A tyrosine on a helix of the target, a restriction endonuclease from Paenisporosarcina antarctica, lies amid the site considered here, with a proline and an aspartate toward one end and a leucine and a lysine toward the other. A minibinder of 66 residues lays two helices across this surface.

Target sequence: MSGIEFEYYLKEFFQKRDYMVELTALSGDQGVDLILIKHNRRIAVQVKRYSQDSKLGNKAIQEVYTGMPYYDCTEAYVITTTEFTNQAVTLASKVGVKLIGRNKLQLLVSTGEIRELDLHL

Starting binder: DEDDEEELIEFAFNLNRLFREFLRRRREGGRDSERDARHARNLRQGARLLIEFLLEQEELEEEEED

Predicted complex (target, then binder):
């Protein structure tokens, strides 16, 4: 499954759960792949399907955070099929970026339950 | 470590550059002026939090290297 196919899968996943979902023009524009919209919240999402590294580092956090104002978003997530480095987790917590790694993503997809995963989506 | 610190310093520079860009957009006026002001404030706060994070990491490293 390509990264573009993964983005469309996530788009349909959230649309079925009452989110308006926008794909950015060409994947990864300004560090944001999807915009989730519900209850006047605009949420920037960067999606990483595969990484040559086993874990995502600080750069993913920087990319989605700096992309937020270009899409008028006030919240940001990184969703990945892999894991985050410990420093990336700490950085994300400090600046307020939410993270969905491999385990949370598998649980999200298998259950379809956003609220049980303590996600603020 | 030096590579992680360099990444965070670059991040701080990028936030400050974006902060100045959104201040410039607000000064130019228009119907999006309040939105641009909000983003400028958020970018400034993000830069402050990042600098705090950098200082905290340096203090922890000094304490652990005794």
């Amino acid at each position: 499954m390509s990264g573009i196919e993964f983005e469309y899968y996530l788009k349909e996943f959230f649309q079925k759960r009452d989110y308006m979902v926008e794909l950015t023009a060409l994947s990864g524009d300004q560090g944001v792949d999807l915009i989730l919209i519900k209850h006047n919240r605009r949420i920037a999402v960067q999606v990483k399907r595969y990484s040559q590294d086993s874990k995502l580092g600080n750069k993913a956090i920087q990319e989605v955070y700096t992309g937020m104002p270009y899409y008028d978003c006030t919240e940001a997530y990184v969703i990945t099929t892999t894991e985050f480095t410990n420093q990336a987790v700490t950085l994300a917590s400090k600046v307020g970026v939410k993270l969905i790694g491999r385990n949370k993503l598998q649980l999200l997809v298998s259950t379809g339950e956003i609220r049980e995963l303590d996600l603020h989506l | 470590d030096e590579d992680d610190e360099e990444e965070l310093i670059e991040f701080a520079f990028n936030l400050n550059r974006l902060f100045r860009e959104f201040l410039r957009r607000r000064r130019e006026g228009g119907r999006d002026s309040e939105r641009d002001a909000r983003h400028a404030r958020n970018l400034r706060q993000g830069a402050r939090l990042l600098i705090e994070f950098l200082l905290e990491q340096e203090e922890l490293e000094e304490e652990e290297e005794d």

Every verdict on binding here comes from scoring the interface of a predicted structure, and nothing is measured.

The tyrosine, target Tyr65, meets Phe11 and Leu15 of the binder's first helix, while the second helix forms salt bridges with target Asp72 and Lys94. Each step makes substitutions in the parent sequence, the best binder so far.

Step 1 puts arginine in place of both Asp4 and Phe53, and the calculation strongly disfavors it. In the parent sequence, Asp4 rests against target Gln87, and Phe53 covers target Thr90 and Leu91. The variant has no reliable pose, perhaps because a charge suits that largely nonpolar patch poorly.

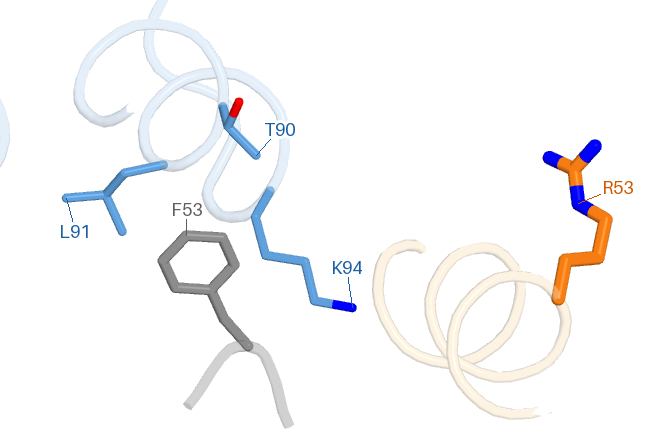
Arginine in place of Phe53, overlaid on the parent pose near target Thr90, Leu91 and Lys94, with the old side chain gray, the new orange and the target blue. These views use one predicted model apiece and draw its polar contacts as dashes; the text goes by what most predictions agree on, which may be fewer bonds.

Step 2, with isoleucine in place of Leu15, phenylalanine in place of Arg35 and lysine in place of Arg38, is predicted to be very harmful. Leu15 normally touches target Tyr65, and both arginines meet target Asp72. No dependable complex emerges; less positive charge near the aspartate or a β-branched residue against the tyrosine could be responsible.

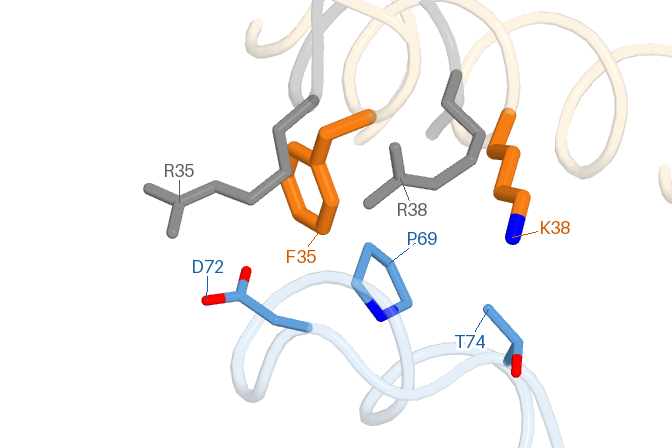
Phenylalanine in place of Arg35 and lysine in place of Arg38, with target Pro69, Asp72 and Thr74.

Glycine in place of Phe11 and valine in place of Leu50 make step 3 far inferior by the score. Phe11 spans target Gln62, Tyr65, Thr66 and Leu91, whereas Leu50 only grazes that leucine. Glycine removes the ring and tends to loosen helices, which may explain why the binder's placement becomes uncertain.

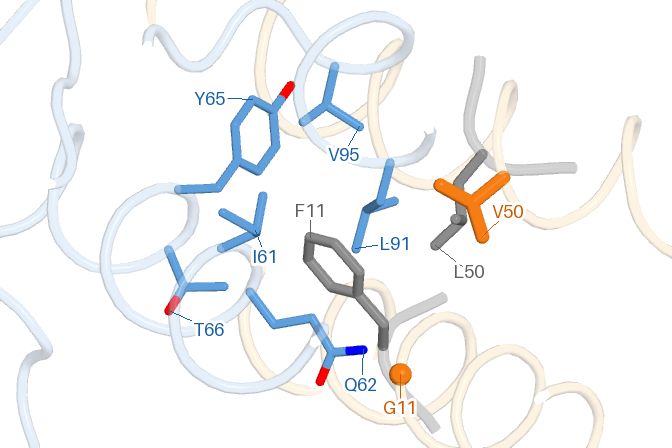
Glycine in place of Phe11 and valine in place of Leu50, with target Gln62, Tyr65, Thr66, Leu91 and Val95.

In step 4, glycine in place of Arg35 and tyrosine in place of both Arg38 and Glu52 are predicted to destabilize the complex severely. Its geometry is unresolved, but neutral side chains cannot keep the salt bridges from Arg38 to target Asp72 and from Glu52 to target Lys94.

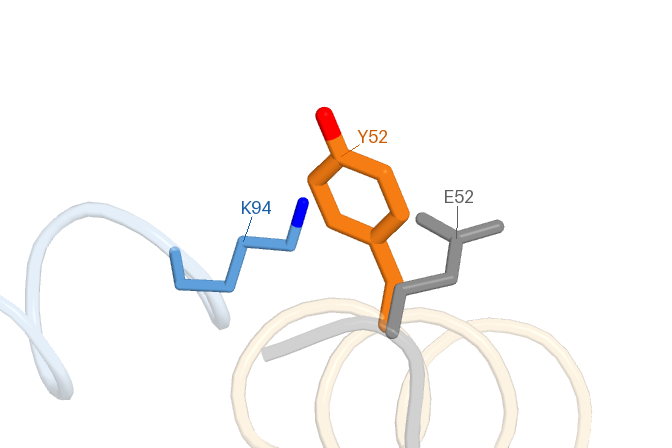
Tyrosine in place of Glu52, overlaid on the parent pose beside target Lys94.

Step 5 brings lysine in place of Asp4, tyrosine in place of Phe11 and arginine in place of Leu49, and is predicted to bind much more weakly. Leu49 lies along target Lys94, which arginine might repel, and tyrosine may bury a hydroxyl near target Tyr65. Without a trustworthy pose, both ideas remain conjecture.

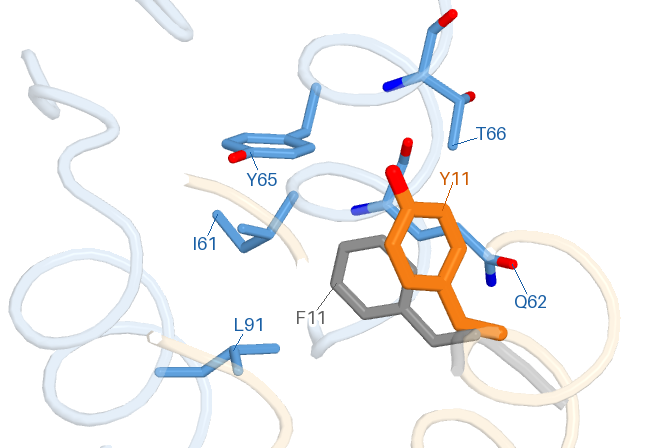
Tyrosine in place of Phe11, overlaid on the parent pose among target Ile61, Gln62, Tyr65, Thr66 and Leu91.

Isoleucine in place of Phe11, tyrosine in place of Phe22 and valine in place of Leu49 leave step 6 heavily disfavored by the calculation. These reshape nonpolar contacts with target Tyr65, Pro69 and Lys94, respectively. The model settles on no clear arrangement, possibly because hydrophobic character cannot make up for altered shape.

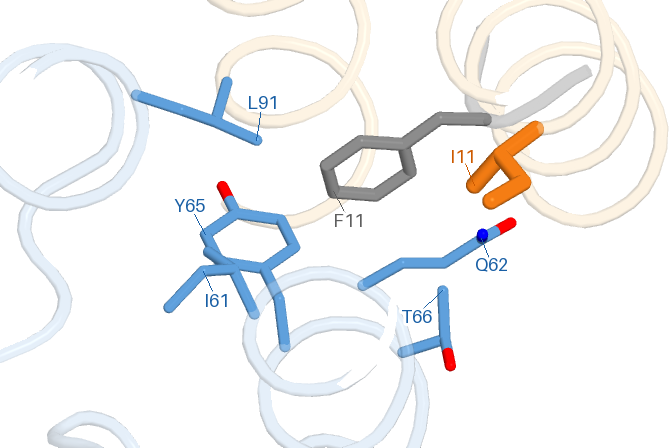
Isoleucine in place of Phe11, overlaid on the parent pose among target Ile61, Gln62, Tyr65, Thr66 and Leu91.

Step 7, with alanine in place of Arg44 and arginine in place of both Gln45 and Glu63, is predicted to be helpful. None of these second-helix positions touches the target consistently, before or after, so contacts do not explain the gain. All three substitutions enter the parent sequence.

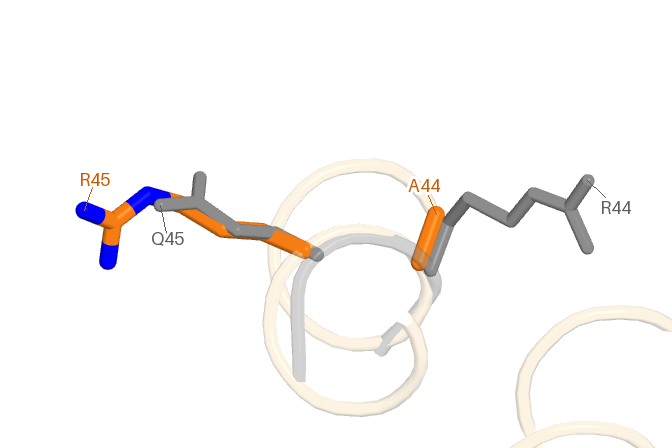
Alanine in place of Arg44 and arginine in place of Gln45, with no target residue near enough to draw.

Step 8 puts threonine in place of Leu15, tryptophan in place of Phe22 and leucine in place of Phe53, and is far inferior by the score. The original residues cover target Tyr65, Pro69 and the Leu91 patch, respectively, and the variant cannot be placed reliably. Small, polar threonine may cover the tyrosine poorly, though its effect is not isolated.

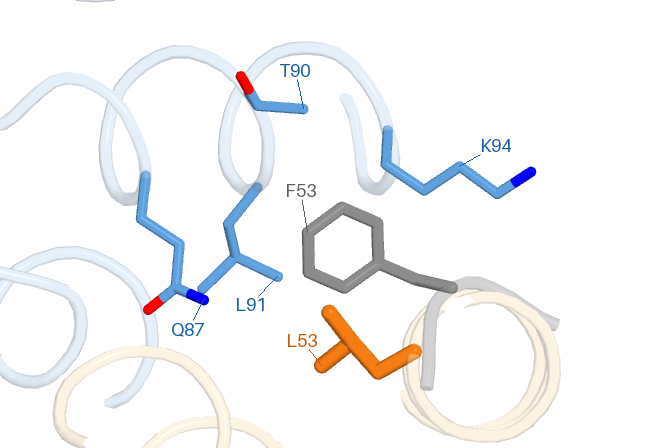
Leucine in place of Phe53, overlaid on the parent pose near target Gln87, Thr90, Leu91 and Lys94.

With glutamine in place of Glu10 and asparagine in place of Phe22, step 9 is predicted to bind far more weakly. Glu10 merely brushes target Lys59 and Gln62, while Phe22 sits on target Pro69. Aromatic rings pair well with proline, so the lost ring is the likelier cause, although the new pose is uncertain.

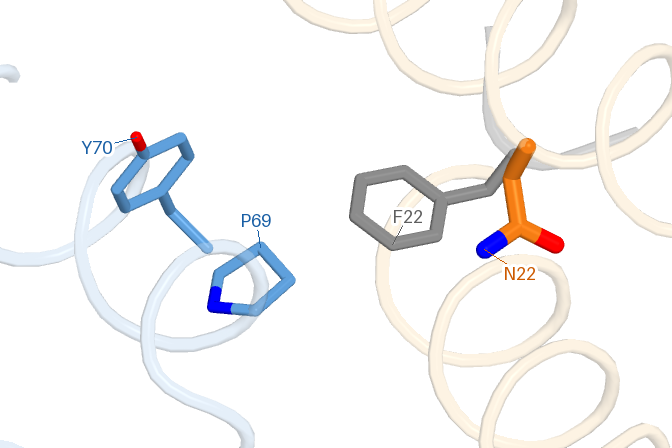
Asparagine in place of Phe22, with target Pro69 and Tyr70.

In step 10, histidine in place of Phe22 and serine in place of Phe53 are predicted to be very harmful. Smaller, more polar residues probably weaken the packing at target Pro69 and around target Leu91, and no convincing complex results.

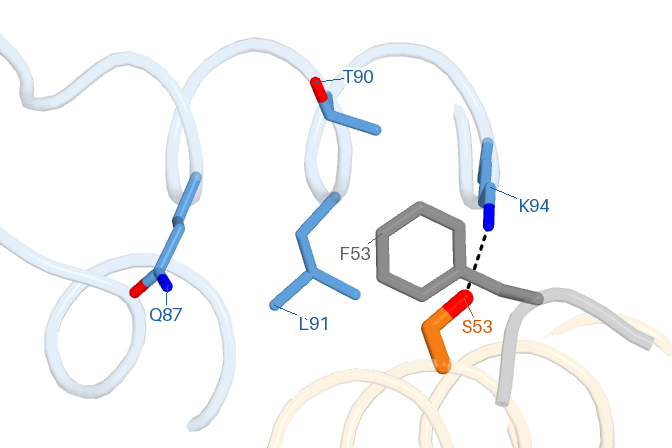
Serine in place of Phe53, with target Gln87, Thr90, Leu91 and Lys94.

Step 11 brings asparagine in place of Glu7 and valine in place of Leu50, and the calculation favors it. Position 7 keeps a faint contact with target Gln62, position 50 shifts its light touch from target Leu91 to Val95, and binder Phe11 leaves target Thr66. These shifts offer no clear explanation, but the acceptance of valine points toward glycine as the problem in step 3. Both substitutions are kept.

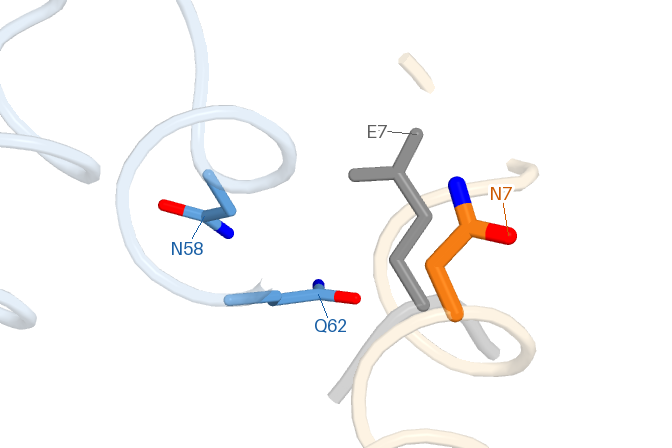
Asparagine in place of Glu7, with target Asn58 and Gln62.

Phenylalanine in place of Leu15 and serine in place of Arg25, in step 12, are predicted to destabilize the complex greatly. Arg25 scarcely reaches target Tyr70, whereas Leu15 presses against target Tyr65. A ring may crowd that spot, though there is no firm pose to confirm it.

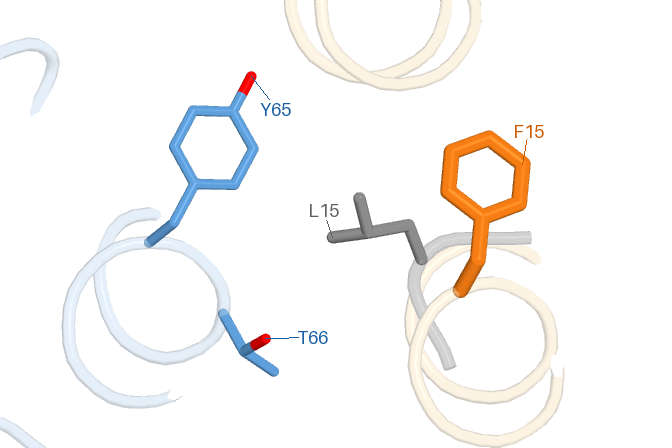
Phenylalanine in place of Leu15, overlaid on the parent pose beside target Tyr65 and Thr66.

Step 13 puts serine in place of Asp1, isoleucine in place of Glu2 and leucine in place of Phe53, and is superior by the score. The first two positions make no lasting target contact. Leu53 gives up target Gln87 but retains Thr90, Leu91 and Lys94. Meanwhile, binder Asn7 gains a hydrogen bond to target Gln62, and binder Phe11 settles against target Thr66 and Leu91. The smaller residue may let the helices seat better, but the three substitutions share the credit and carry forward.

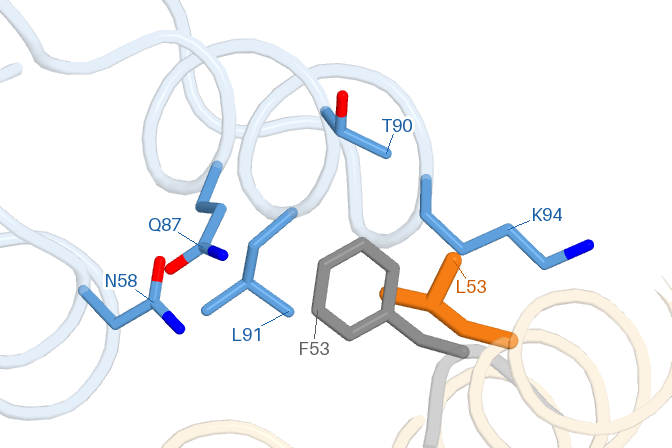
Leucine in place of Phe53, with target Asn58, Gln87, Thr90, Leu91 and Lys94.

Step 14, with aspartate in place of Asn7, tyrosine in place of Arg35 and valine in place of Leu49, is strongly disfavored by the calculation. Position 7 loses its hydrogen bond to target Gln62, and position 35 trades a salt bridge with target Asp72 for a hydrogen bond to the backbone of target Pro69. Val49 still touches target Lys94 and Val95, but binder Glu52 loses its bridge to that lysine. A new bridge from binder Glu10 to target Lys59 apparently cannot compensate.

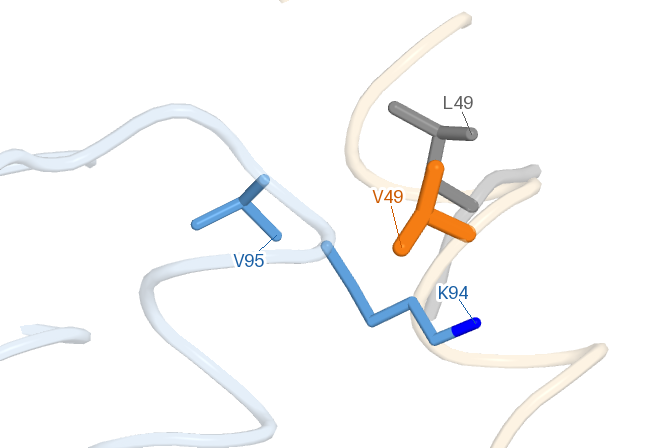
Valine in place of Leu49, with target Lys94 and Val95.

In step 15, tryptophan in place of both Leu8 and Glu52, with glycine in place of His39, is predicted to be severely harmful. Leu8 normally meets target Leu91, Glu52 pairs with target Lys94, and His39 lies on target Pro69 while hydrogen bonding to target Asp72. Added bulk or lost polar partners could account for the absence of a credible pose.

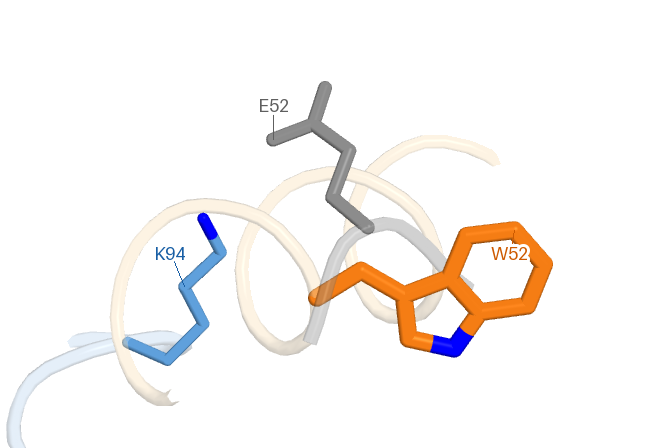
Tryptophan in place of Glu52, overlaid on the parent pose beside target Lys94.

With tryptophan in place of Phe22 and alanine in place of Arg26, step 16 is predicted to bind more tightly. The larger ring keeps target Pro69 and reaches target Tyr70, plausibly outweighing the lost contact between binder Phe11 and target Thr66. Position 26 has no steady partner on the target, though alanine may support the helix. Both join the parent sequence, leaving threonine the main suspect in step 8.

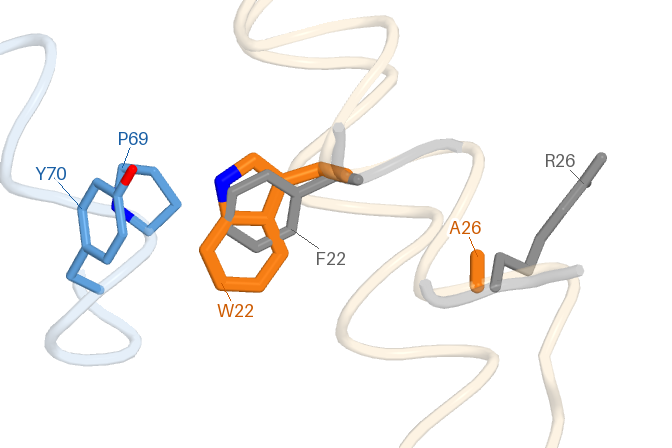
Tryptophan in place of Phe22 and alanine in place of Arg26, with target Pro69 and Tyr70.

Glutamine in place of Asp4, phenylalanine in place of Leu8 and lysine in place of Glu56 make step 17 far inferior by the score. Gln4 preserves the hydrogen bond to target Gln87. Phe8 keeps target Leu91 and adds target Asn58, which loses a hydrogen bond to binder Asn7. The charge reversal at position 56 removes a salt bridge to target Lys94, a likely contributor.

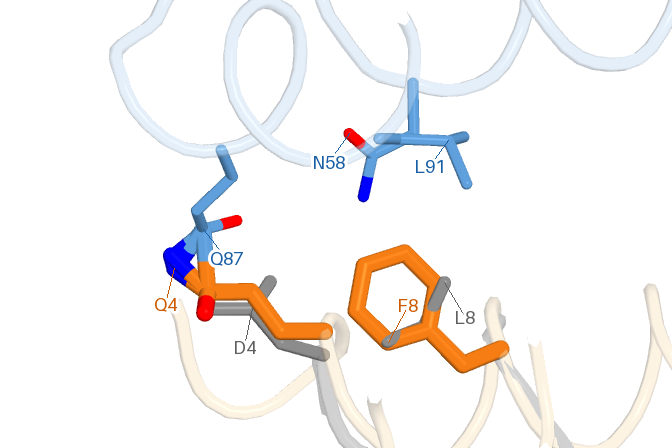
Phenylalanine in place of Leu8 and glutamine in place of Asp4, with target Asn58, Gln87 and Leu91.

The best design comes from step 16 and is predicted to bind far more tightly than the start, with a confidently modelled interface: SIDDEENLIEFAFNLNRLFREWLRRAREGGRDSERDARHARNLARGARLVIELLLEQEELEEREED

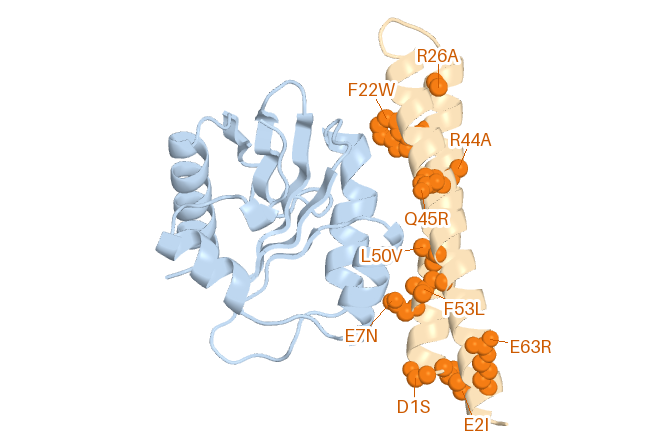
The final complex, with the target pale blue, the binder pale orange and side chains that differ from the start as orange spheres.

Against this target, the predictions favor a closely fitted nonpolar center: binder Phe11 and Leu15 on target Tyr65, Leu18 on target Thr66, and a broad aromatic residue, Trp22, across target Pro69 and Tyr70. Leucines at binder positions 8, 49 and 53 cover the patch around target Leu91 and Lys94.

Around that center, they favor matched polar partners: binder Glu52 and Glu56 for target Lys94, Arg35 and His39 for target Asp72, Asn7 for target Asn58 and Gln62, and Asp4 for target Gln87. They disfavor designs that reshape binder position 11 or 15, put small polar residues at 22 or 53, or remove the partners of target Asp72 and Lys94. Because every step combines substitutions, each of these single-position preferences remains an inference.